The target was bacterial 6-carboxy-5,6,7,8-tetrahydropterin synthase: MFEIKVTEQFCASHQLRGHDGRCENLHGHNWQVDVAAESRELDKIGVVVDFEEVKRTLHDILEEFDHRNLNDCPPFDNGKNPTAELLAEHIYASLEKAFGAGRFRFTSVTVWETKDACATYRP

The starting nanobody, numbered sequentially along the chain like the target, was: QVQLVESGGGLVQAGGSLRLSCAASGFTSSILSTAWYRQAPGKEREWVAAIRTSDDYTRYADSVKGRFTISRDNAKNTVYLQMNSLKPEDTAVYYCNVMSQVDDDYLDVYWGQGTQVTVSA

Here is the predicted structure of the unmutated complex.
């Protein structure tokens, strides 16, 4: 079994509803997103999947959020809180939709809100 | 004191052009990115365009691609929105939005007061 990981970053603001104090104020973060994929088999050149293909696709997914308020972006534009957990789940679903079924599978998406706090989604 | 001042709004006929300016002052920390938003009467504020300070990478909403251009003059600490081929549906108050570094973990978000753009048929 072989695993690869890729990382991308973006900046965005968010506001969580129902929290008191600072959590209810609009704040921005430099978000980091780590994506893991695995396969038992390598392709003809010996890789799980091209790093640049995954990074480019992840970059395109994250561009919908970059320099925006997450609360204004689907799927968070209807009252759903843009938490690190729900962002990780959404990015995972977007990657699965973009690549579909195949030799490799995505195993996790980790979203770092700060350098020392993250949330991970595993299907 | 941090200020964002938009200017360049006005009344223009459809097909015309305007150039908006967002002048930033009073920032003691790094500006990471600048965006334009707009809000039409009775509608929610919507994102229009953004520019990243580090490399001038630009992004546009689909509704304005090919018509609007965002740019930055670092020497003047000013971001511009060149609006060409204006349509009546571009009528809105246009707001400048800045994300600025506070510390390793947090960014502050700042808004300007807005400038009115009115596009007549």
């Amino acid at each position: 079994m072989f695993e690869i990981k890729v990382t991308e970053q973006f900046c965005a603001s968010h506001q969580l509803r129902g929290h008191d104090g600072r959590c209810e104020n609009l704040h921005g973060h430099n978000w980091q997103v780590d994506v893991a994929a695995e396969s038992r088999e390598l392709d003809k050149i010996g890789v799980v999947v091209d790093f640049e293909e995954v990074k480019r696709t992840l970059h395109d997914i994250l561009e919908e959020f970059d320099h925006r308020n997450l609360n204004d972006c689907p799927p968070f534009d209807n009252g759903k809180n843009p938490t690190a957990e729900l962002l990780a789940e959404h990015i995972y679903a977007s990657l699965e939709k973009a690549f579909g079924a195949g030799r490799f599978r995505f195993t996790s998406v980790t979203v770092w809100e700060t350098k020392d706090a993250c949330a991970t989604y595993r299907p | 004191q941090v200020q964002l001042v938009e200017s360049g709004g006005g009344l223009v006929q459809a097909g015309g052009s305007l150039r908006l300016s967002c002048a930033a002052s009073g920032f003691t920390s790094s500006i990471l990115s600048t965006a334009w938003y707009r809000q039409a009467p009775g509608k929610e504020r919507e994102w229009v365009a953004a520019i990243r300070t580090s490399d001038d990478y630009t992004r546009y909403a689909d509704s304005v691609k090919g018509r609007f251009t965002i740019s930055r003059d670092n020497a003047k600490n000013t971001v511009y929105l060149q609006m060409n081929s204006l349509k009546p549906e571009d009528t809105a108050v246009y707001y400048c939005n800045v994300m600025s570094q506070v510390d390793d973990d947090y960014l502050d978000v700042y808004w300007g007061q807005g400038t009115q753009v009115t596009v007549s048929a």

All structures and effects here were computed rather than measured, with each outcome resting on how a prediction model scored the interface.

## Mutant 1: Tyr57Lys

Tyr57Lys, in CDR2, scored level with the parent (the best design so far, here the starting nanobody) and was not kept. The tyrosine had packed against the target's Glu63. Lysine formed a salt bridge with that glutamate and hydrogen-bonded to the target's His59. The charge suited its neighbor, but it may only have made up for the lost aromatic packing.

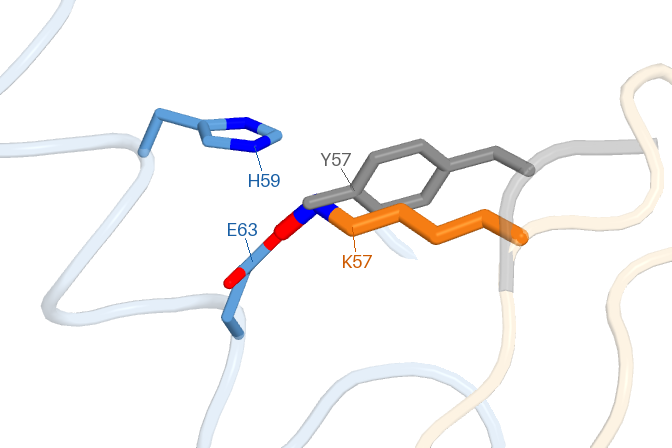
Tyr57Lys beside the target's His59 and Glu63, with the old side chain gray, the new one orange and target residues blue. In every panel, a dashed line is a polar contact in that particular model; the text goes by what most predictions agree on, which may be fewer bonds.

## Mutant 2: Tyr106Asn

Tyr106Asn, in CDR3, left the ranking about the same, so the parent stayed. Packing on the target's His29 gave way to a hydrogen bond with it. Next door, the binder's Asp105 moved its backbone hydrogen bond from the target's His29 to Asn30, while its Asp104 lost a salt bridge to the target's Lys115. The gains and losses appeared to cancel.

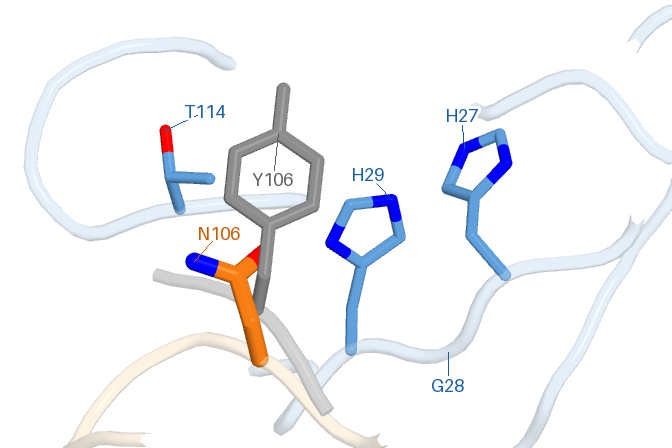
Tyr106Asn with the target's His27, Gly28, His29 and Thr114.

## Mutant 3: Ser33Ile and Asp105Thr

Ser33Ile in CDR1 with Asp105Thr in CDR3 made no real difference to the score, and neither was retained. Isoleucine could not keep the serine's hydrogen bond to the target's His67, but packed on His67 and Cys11. Threonine preserved the backbone bond to the target's His29 and the packing on Thr114. It lost a hydrogen bond to the target's Lys115 backbone, but also removed a negative charge near Asp116, so each swap looked like a trade.

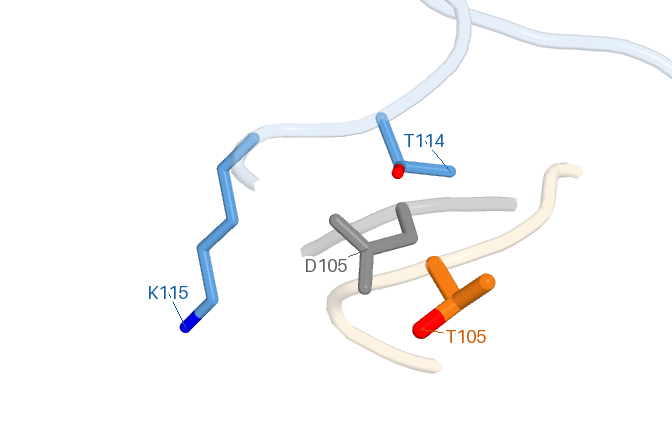
Asp105Thr next to the target's Thr114 and Lys115.

## Mutant 4: Tyr57Lys, Arg59Lys and Tyr106Asn

Tyr57Lys, Arg59Lys and Tyr106Asn together scored above the parent and replaced it. Lys57 again paired with the target's Glu63, and Asn106 hydrogen-bonded to its His29. At CDR2 position 59, lysine kept the arginine's bond to the target's Glu63 backbone but gave up salt bridges to Glu63 and Glu64. Elsewhere, the binder's Asp103 and Asp105 gained backbone hydrogen bonds to the target's Asn30.

The swaps at 57 and 106 had each been neutral alone, which pointed toward Lys59 or a joint effect without separating the two.

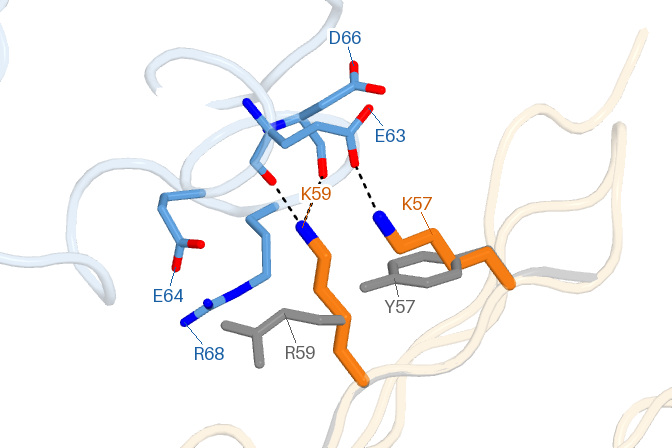
Arg59Lys and Tyr57Lys near the target's Glu63, Glu64, Asp66 and Arg68, with the old binder laid onto the new pose.

## Mutant 5: Arg52Ile and Val109Arg

With Arg52Ile in CDR2 and Val109Arg in CDR3, the modelled interface improved, and both were carried forward. Isoleucine dropped the arginine's salt bridges to the target's Glu63 and Asp66 but still packed on His67. The binder's Lys59 meanwhile picked up a salt bridge to that same Glu63.

Val109 had only packed on the target's Leu26 and His27. Arginine kept the Leu26 contact and reached further, hydrogen-bonding to the target's Ser13 and the backbone of His67 and Arg68. A long side chain rich in hydrogen-bond donors plausibly suited this spot, though neither swap was tested alone.

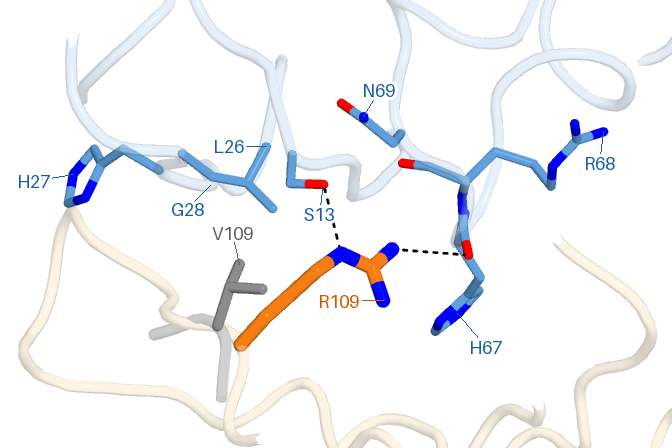
Val109Arg among the target's Ser13, Leu26, His27, Gly28, His67, Arg68 and Asn69.

## Mutant 6: Ile52Leu, Gln101Ser and Asn106Gln

Ile52Leu, Gln101Ser and Asn106Gln ranked far lower than the parent and were discarded. Leucine packed on the target's His67 as isoleucine had, and serine at CDR3 position 101 lost only a glancing contact with its Asn30. The clearest change was at 106. In this parent, asparagine hydrogen-bonded to and packed on the target's His27, whereas glutamine just brushed Gly28. The extra methylene may have put the amide out of register.

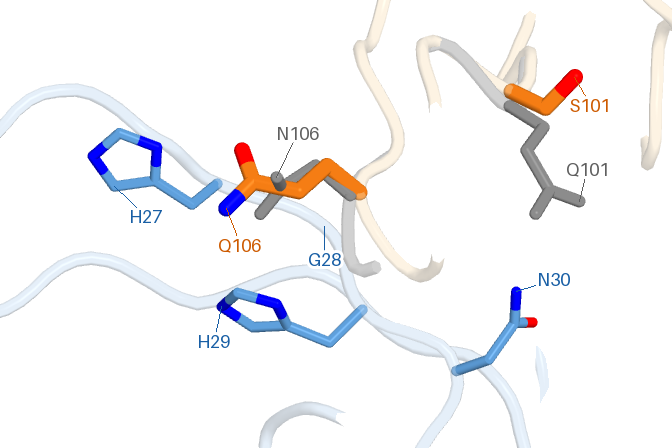
Asn106Gln and Gln101Ser with the target's His27, Gly28, His29 and Asn30.

## Mutant 7: Asn106Gly and Arg109Ser

The modelled interface deteriorated sharply with Asn106Gly and Arg109Ser, so the parent stood. Glycine had no side chain to offer the target's His27. Serine only grazed the target's Leu26 and seemed too short to reach Ser13 or the backbone of His67 and Arg68. Both positions lost their hydrogen bonds at once, so the drop could not be divided between them.

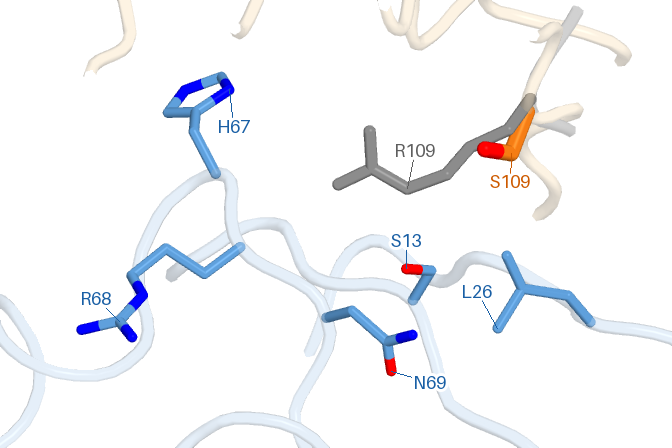
Arg109Ser with the target's Ser13, Leu26, His67, Arg68 and Asn69.

## Mutant 8: Leu32Asn, Lys59Glu and Asp105Phe

Leu32Asn, Lys59Glu and Asp105Phe were far inferior by the score and were not adopted. The model could not place this mutant with confidence, leaving only the old contacts to go on. Leu32, in CDR1, had been at the margin of the interface. Lys59 had bonded to the backbone of the target's Glu63 and Asp66 and paired with the Glu63 side chain, so glutamate there was probably repelled. Phenylalanine also put a bulky ring where Asp105 had sat against the target's Thr114 and Lys115.

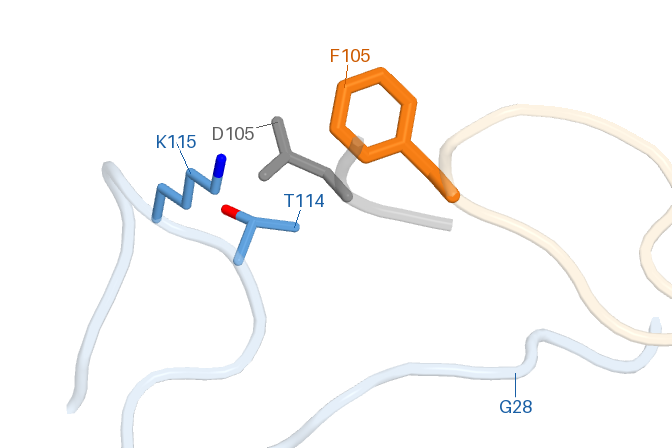
Asp105Phe with the target's Gly28, Thr114 and Lys115.

## Mutant 9: Asp105Trp and Arg109His

Asp105Trp plus Arg109His scored below the parent, and both were dropped. Tryptophan spread across the target's Gln32 and Trp112 through Lys115, and the backbone bond at 105 moved from the target's His29 to Asn30. Histidine kept the contacts with the target's Ser13 and Leu26 but lost those to the His67 and Arg68 backbone. The binder's Asp104 also lost its salt bridge. Broader packing apparently did not compensate for the missing polar contacts.

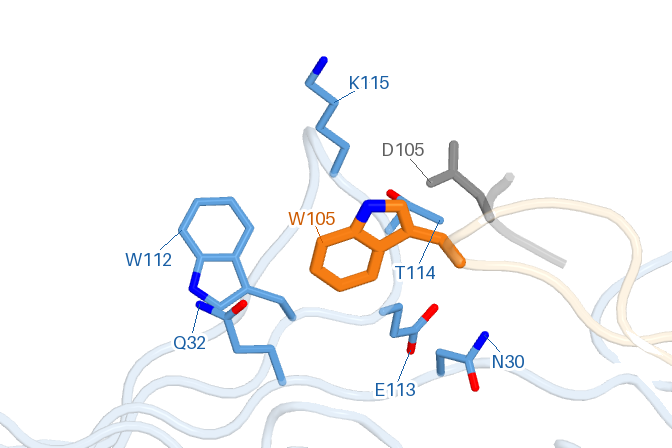
Asp105Trp with the target's Asn30, Gln32, Trp112, Glu113, Thr114 and Lys115.

## Mutant 10: Lys59Arg

Lys59Arg, a return to the starting residue, was expected to hurt badly and was rejected. Arginine kept the bond to the target's Glu63 backbone, but lost the Asp66 backbone bond and the Glu63 salt bridge, and sat near the like-charged Arg68. Further away, the binder's Asn106 let go of the target's His27, and its Asp104 lost the salt bridge to Lys115. This single swap showed that positive charge was not enough here. Lysine's compact tip probably fitted where the broader guanidinium group disturbed the pose.

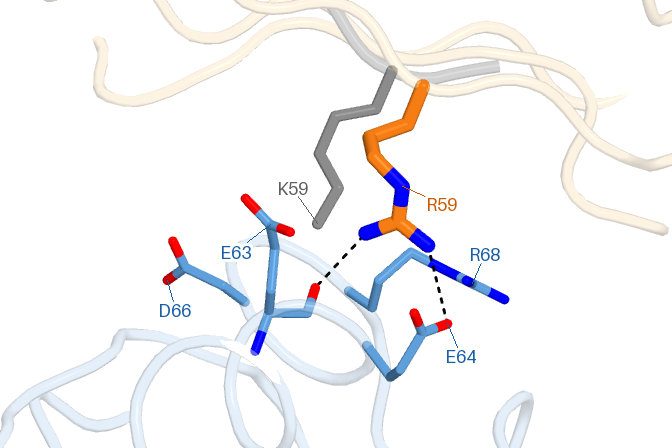
Lys59Arg near the target's Glu63, Glu64, Asp66 and Arg68.

## Mutant 11: Met99Leu

Met99Leu, in CDR3, ranked higher and became the new parent. Methionine had packed on the target's Cys11, Ala12 and His67, while leucine touched Cys11 and His67 only lightly. The contacts did not explain the gain, though a shorter, less flexible side chain may have let the loop settle more easily.

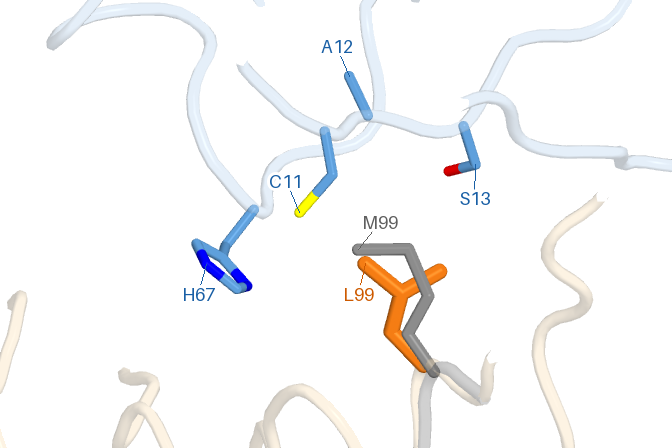
Met99Leu beside the target's Cys11, Ala12, Ser13 and His67.

## Mutant 12: Ser100Lys

Ser100Lys, also in CDR3, scored on a par with the parent and was not kept. Neither residue made a lasting contact with the target, which was probably why the added length and charge mattered little. The binder's Leu107 lost its packing on the target's Cys11 at no evident cost.

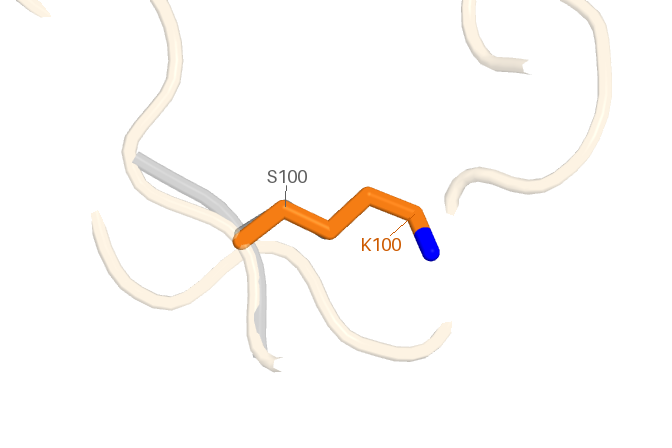
Ser100Lys, with no target residue close enough to be drawn.

## Mutant 13: Ile52Arg, Lys59Arg and Arg109Val

Ile52Arg, Lys59Arg and Arg109Val, all reversions to the start, scored far below the parent, which remained in place. Arg52 regained its salt bridges to the target's Glu63 and Asp66. Arg59 paired with the target's Glu64, but lost the lysine's backbone bonds and again lay near Arg68. Val109 held only the target's Leu26. Lys59Arg alone had already caused a large drop, so this mutant said little about the other reversions, except that they did not rescue it.

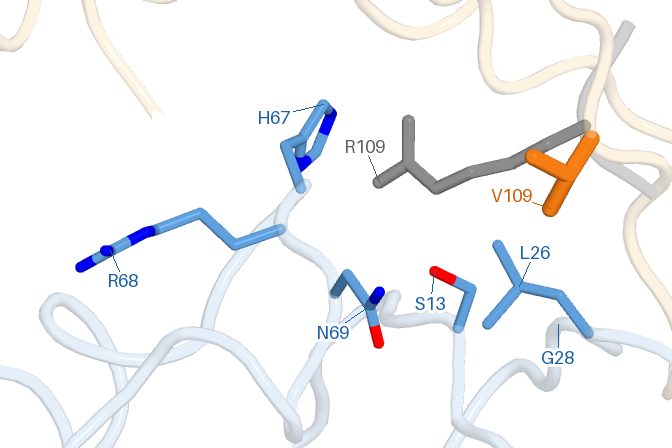
Arg109Val with the target's Ser13, Leu26, Gly28, His67, Arg68 and Asn69.

## Mutant 14: Lys59Tyr

On its own, Lys59Tyr made the modelled interface deteriorate severely, and lysine stayed. No reliable pose emerged. A neutral aromatic ring could not replace the salt bridge to the target's Glu63, and was probably ill shaped for bonding to the Glu63 and Asp66 backbone.

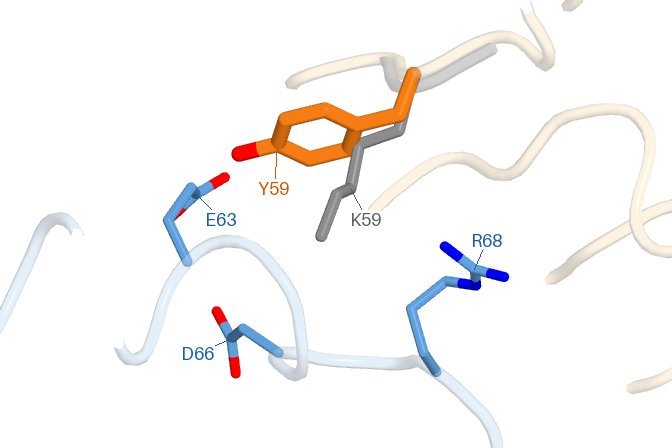
Lys59Tyr near the target's Glu63, Asp66 and Arg68, with the variant laid onto the earlier design's pose.

## Mutant 15: Ser100Lys and Asp105Asn

Ser100Lys with Asp105Asn ranked about even with the parent and was not taken up. Lys100 again stayed clear of the target. Asn105 preserved the backbone bond to the target's His29 and the packing on Thr114, and the binder's Gln101 gained a hydrogen bond to the target's Asn30. As with threonine earlier, the negative charge at 105 appeared dispensable.

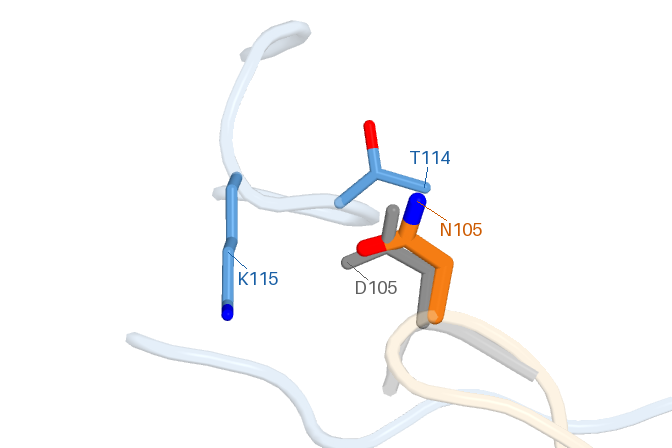
Asp105Asn next to the target's Thr114 and Lys115.

## What the predictions favored

The best design was mutant 11, carrying Arg52Ile, Tyr57Lys, Arg59Lys, Met99Leu, Tyr106Asn and Val109Arg. It ranked far higher than the start and had a confidently predicted interface.

Final sequence: QVQLVESGGGLVQAGGSLRLSCAASGFTSSILSTAWYRQAPGKEREWVAAIITSDDKTKYADSVKGRFTISRDNAKNTVYLQMNSLKPEDTAVYYCNVLSQVDDDNLDRYWGQGTQVTVSA

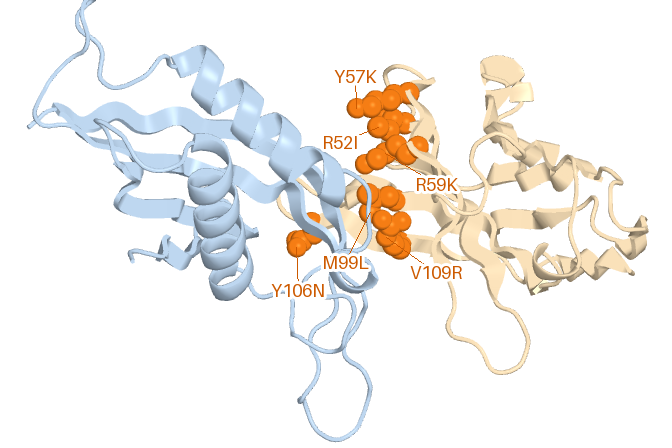
The whole final complex, with the target pale blue, the binder pale orange and the side chains that differ from the start as orange spheres.

The clearest predicted preference was for lysine at binder position 59, pairing with the target's Glu63 and bonding to the Glu63 and Asp66 backbone. Lys57 shared that glutamate but was neutral alone. The target's His67 was held by the binder's Ser33 and hydrophobic Ile52, while framework Trp47 packed on the target's Arg68.

In CDR3, the predictions favored leucine over methionine at 99. Swaps made in combination also pointed to a short amide at 106 for the target's His27, and to arginine at 109 for its Ser13, Leu26 and the His67 and Arg68 backbone. The binder's Leu107 lay along the target's Gly28 and His29, and its Asp104 paired with the target's Lys115, though neither was varied. Position 105 accepted small polar residues, and 100 tolerated lysine.

The swaps to avoid, by these predictions, were arginine or tyrosine at 59, and probably glutamate too. Large aromatics at 105, glycine or glutamine at 106 and shorter side chains at 109 were also suspect, although each was tried only alongside other swaps.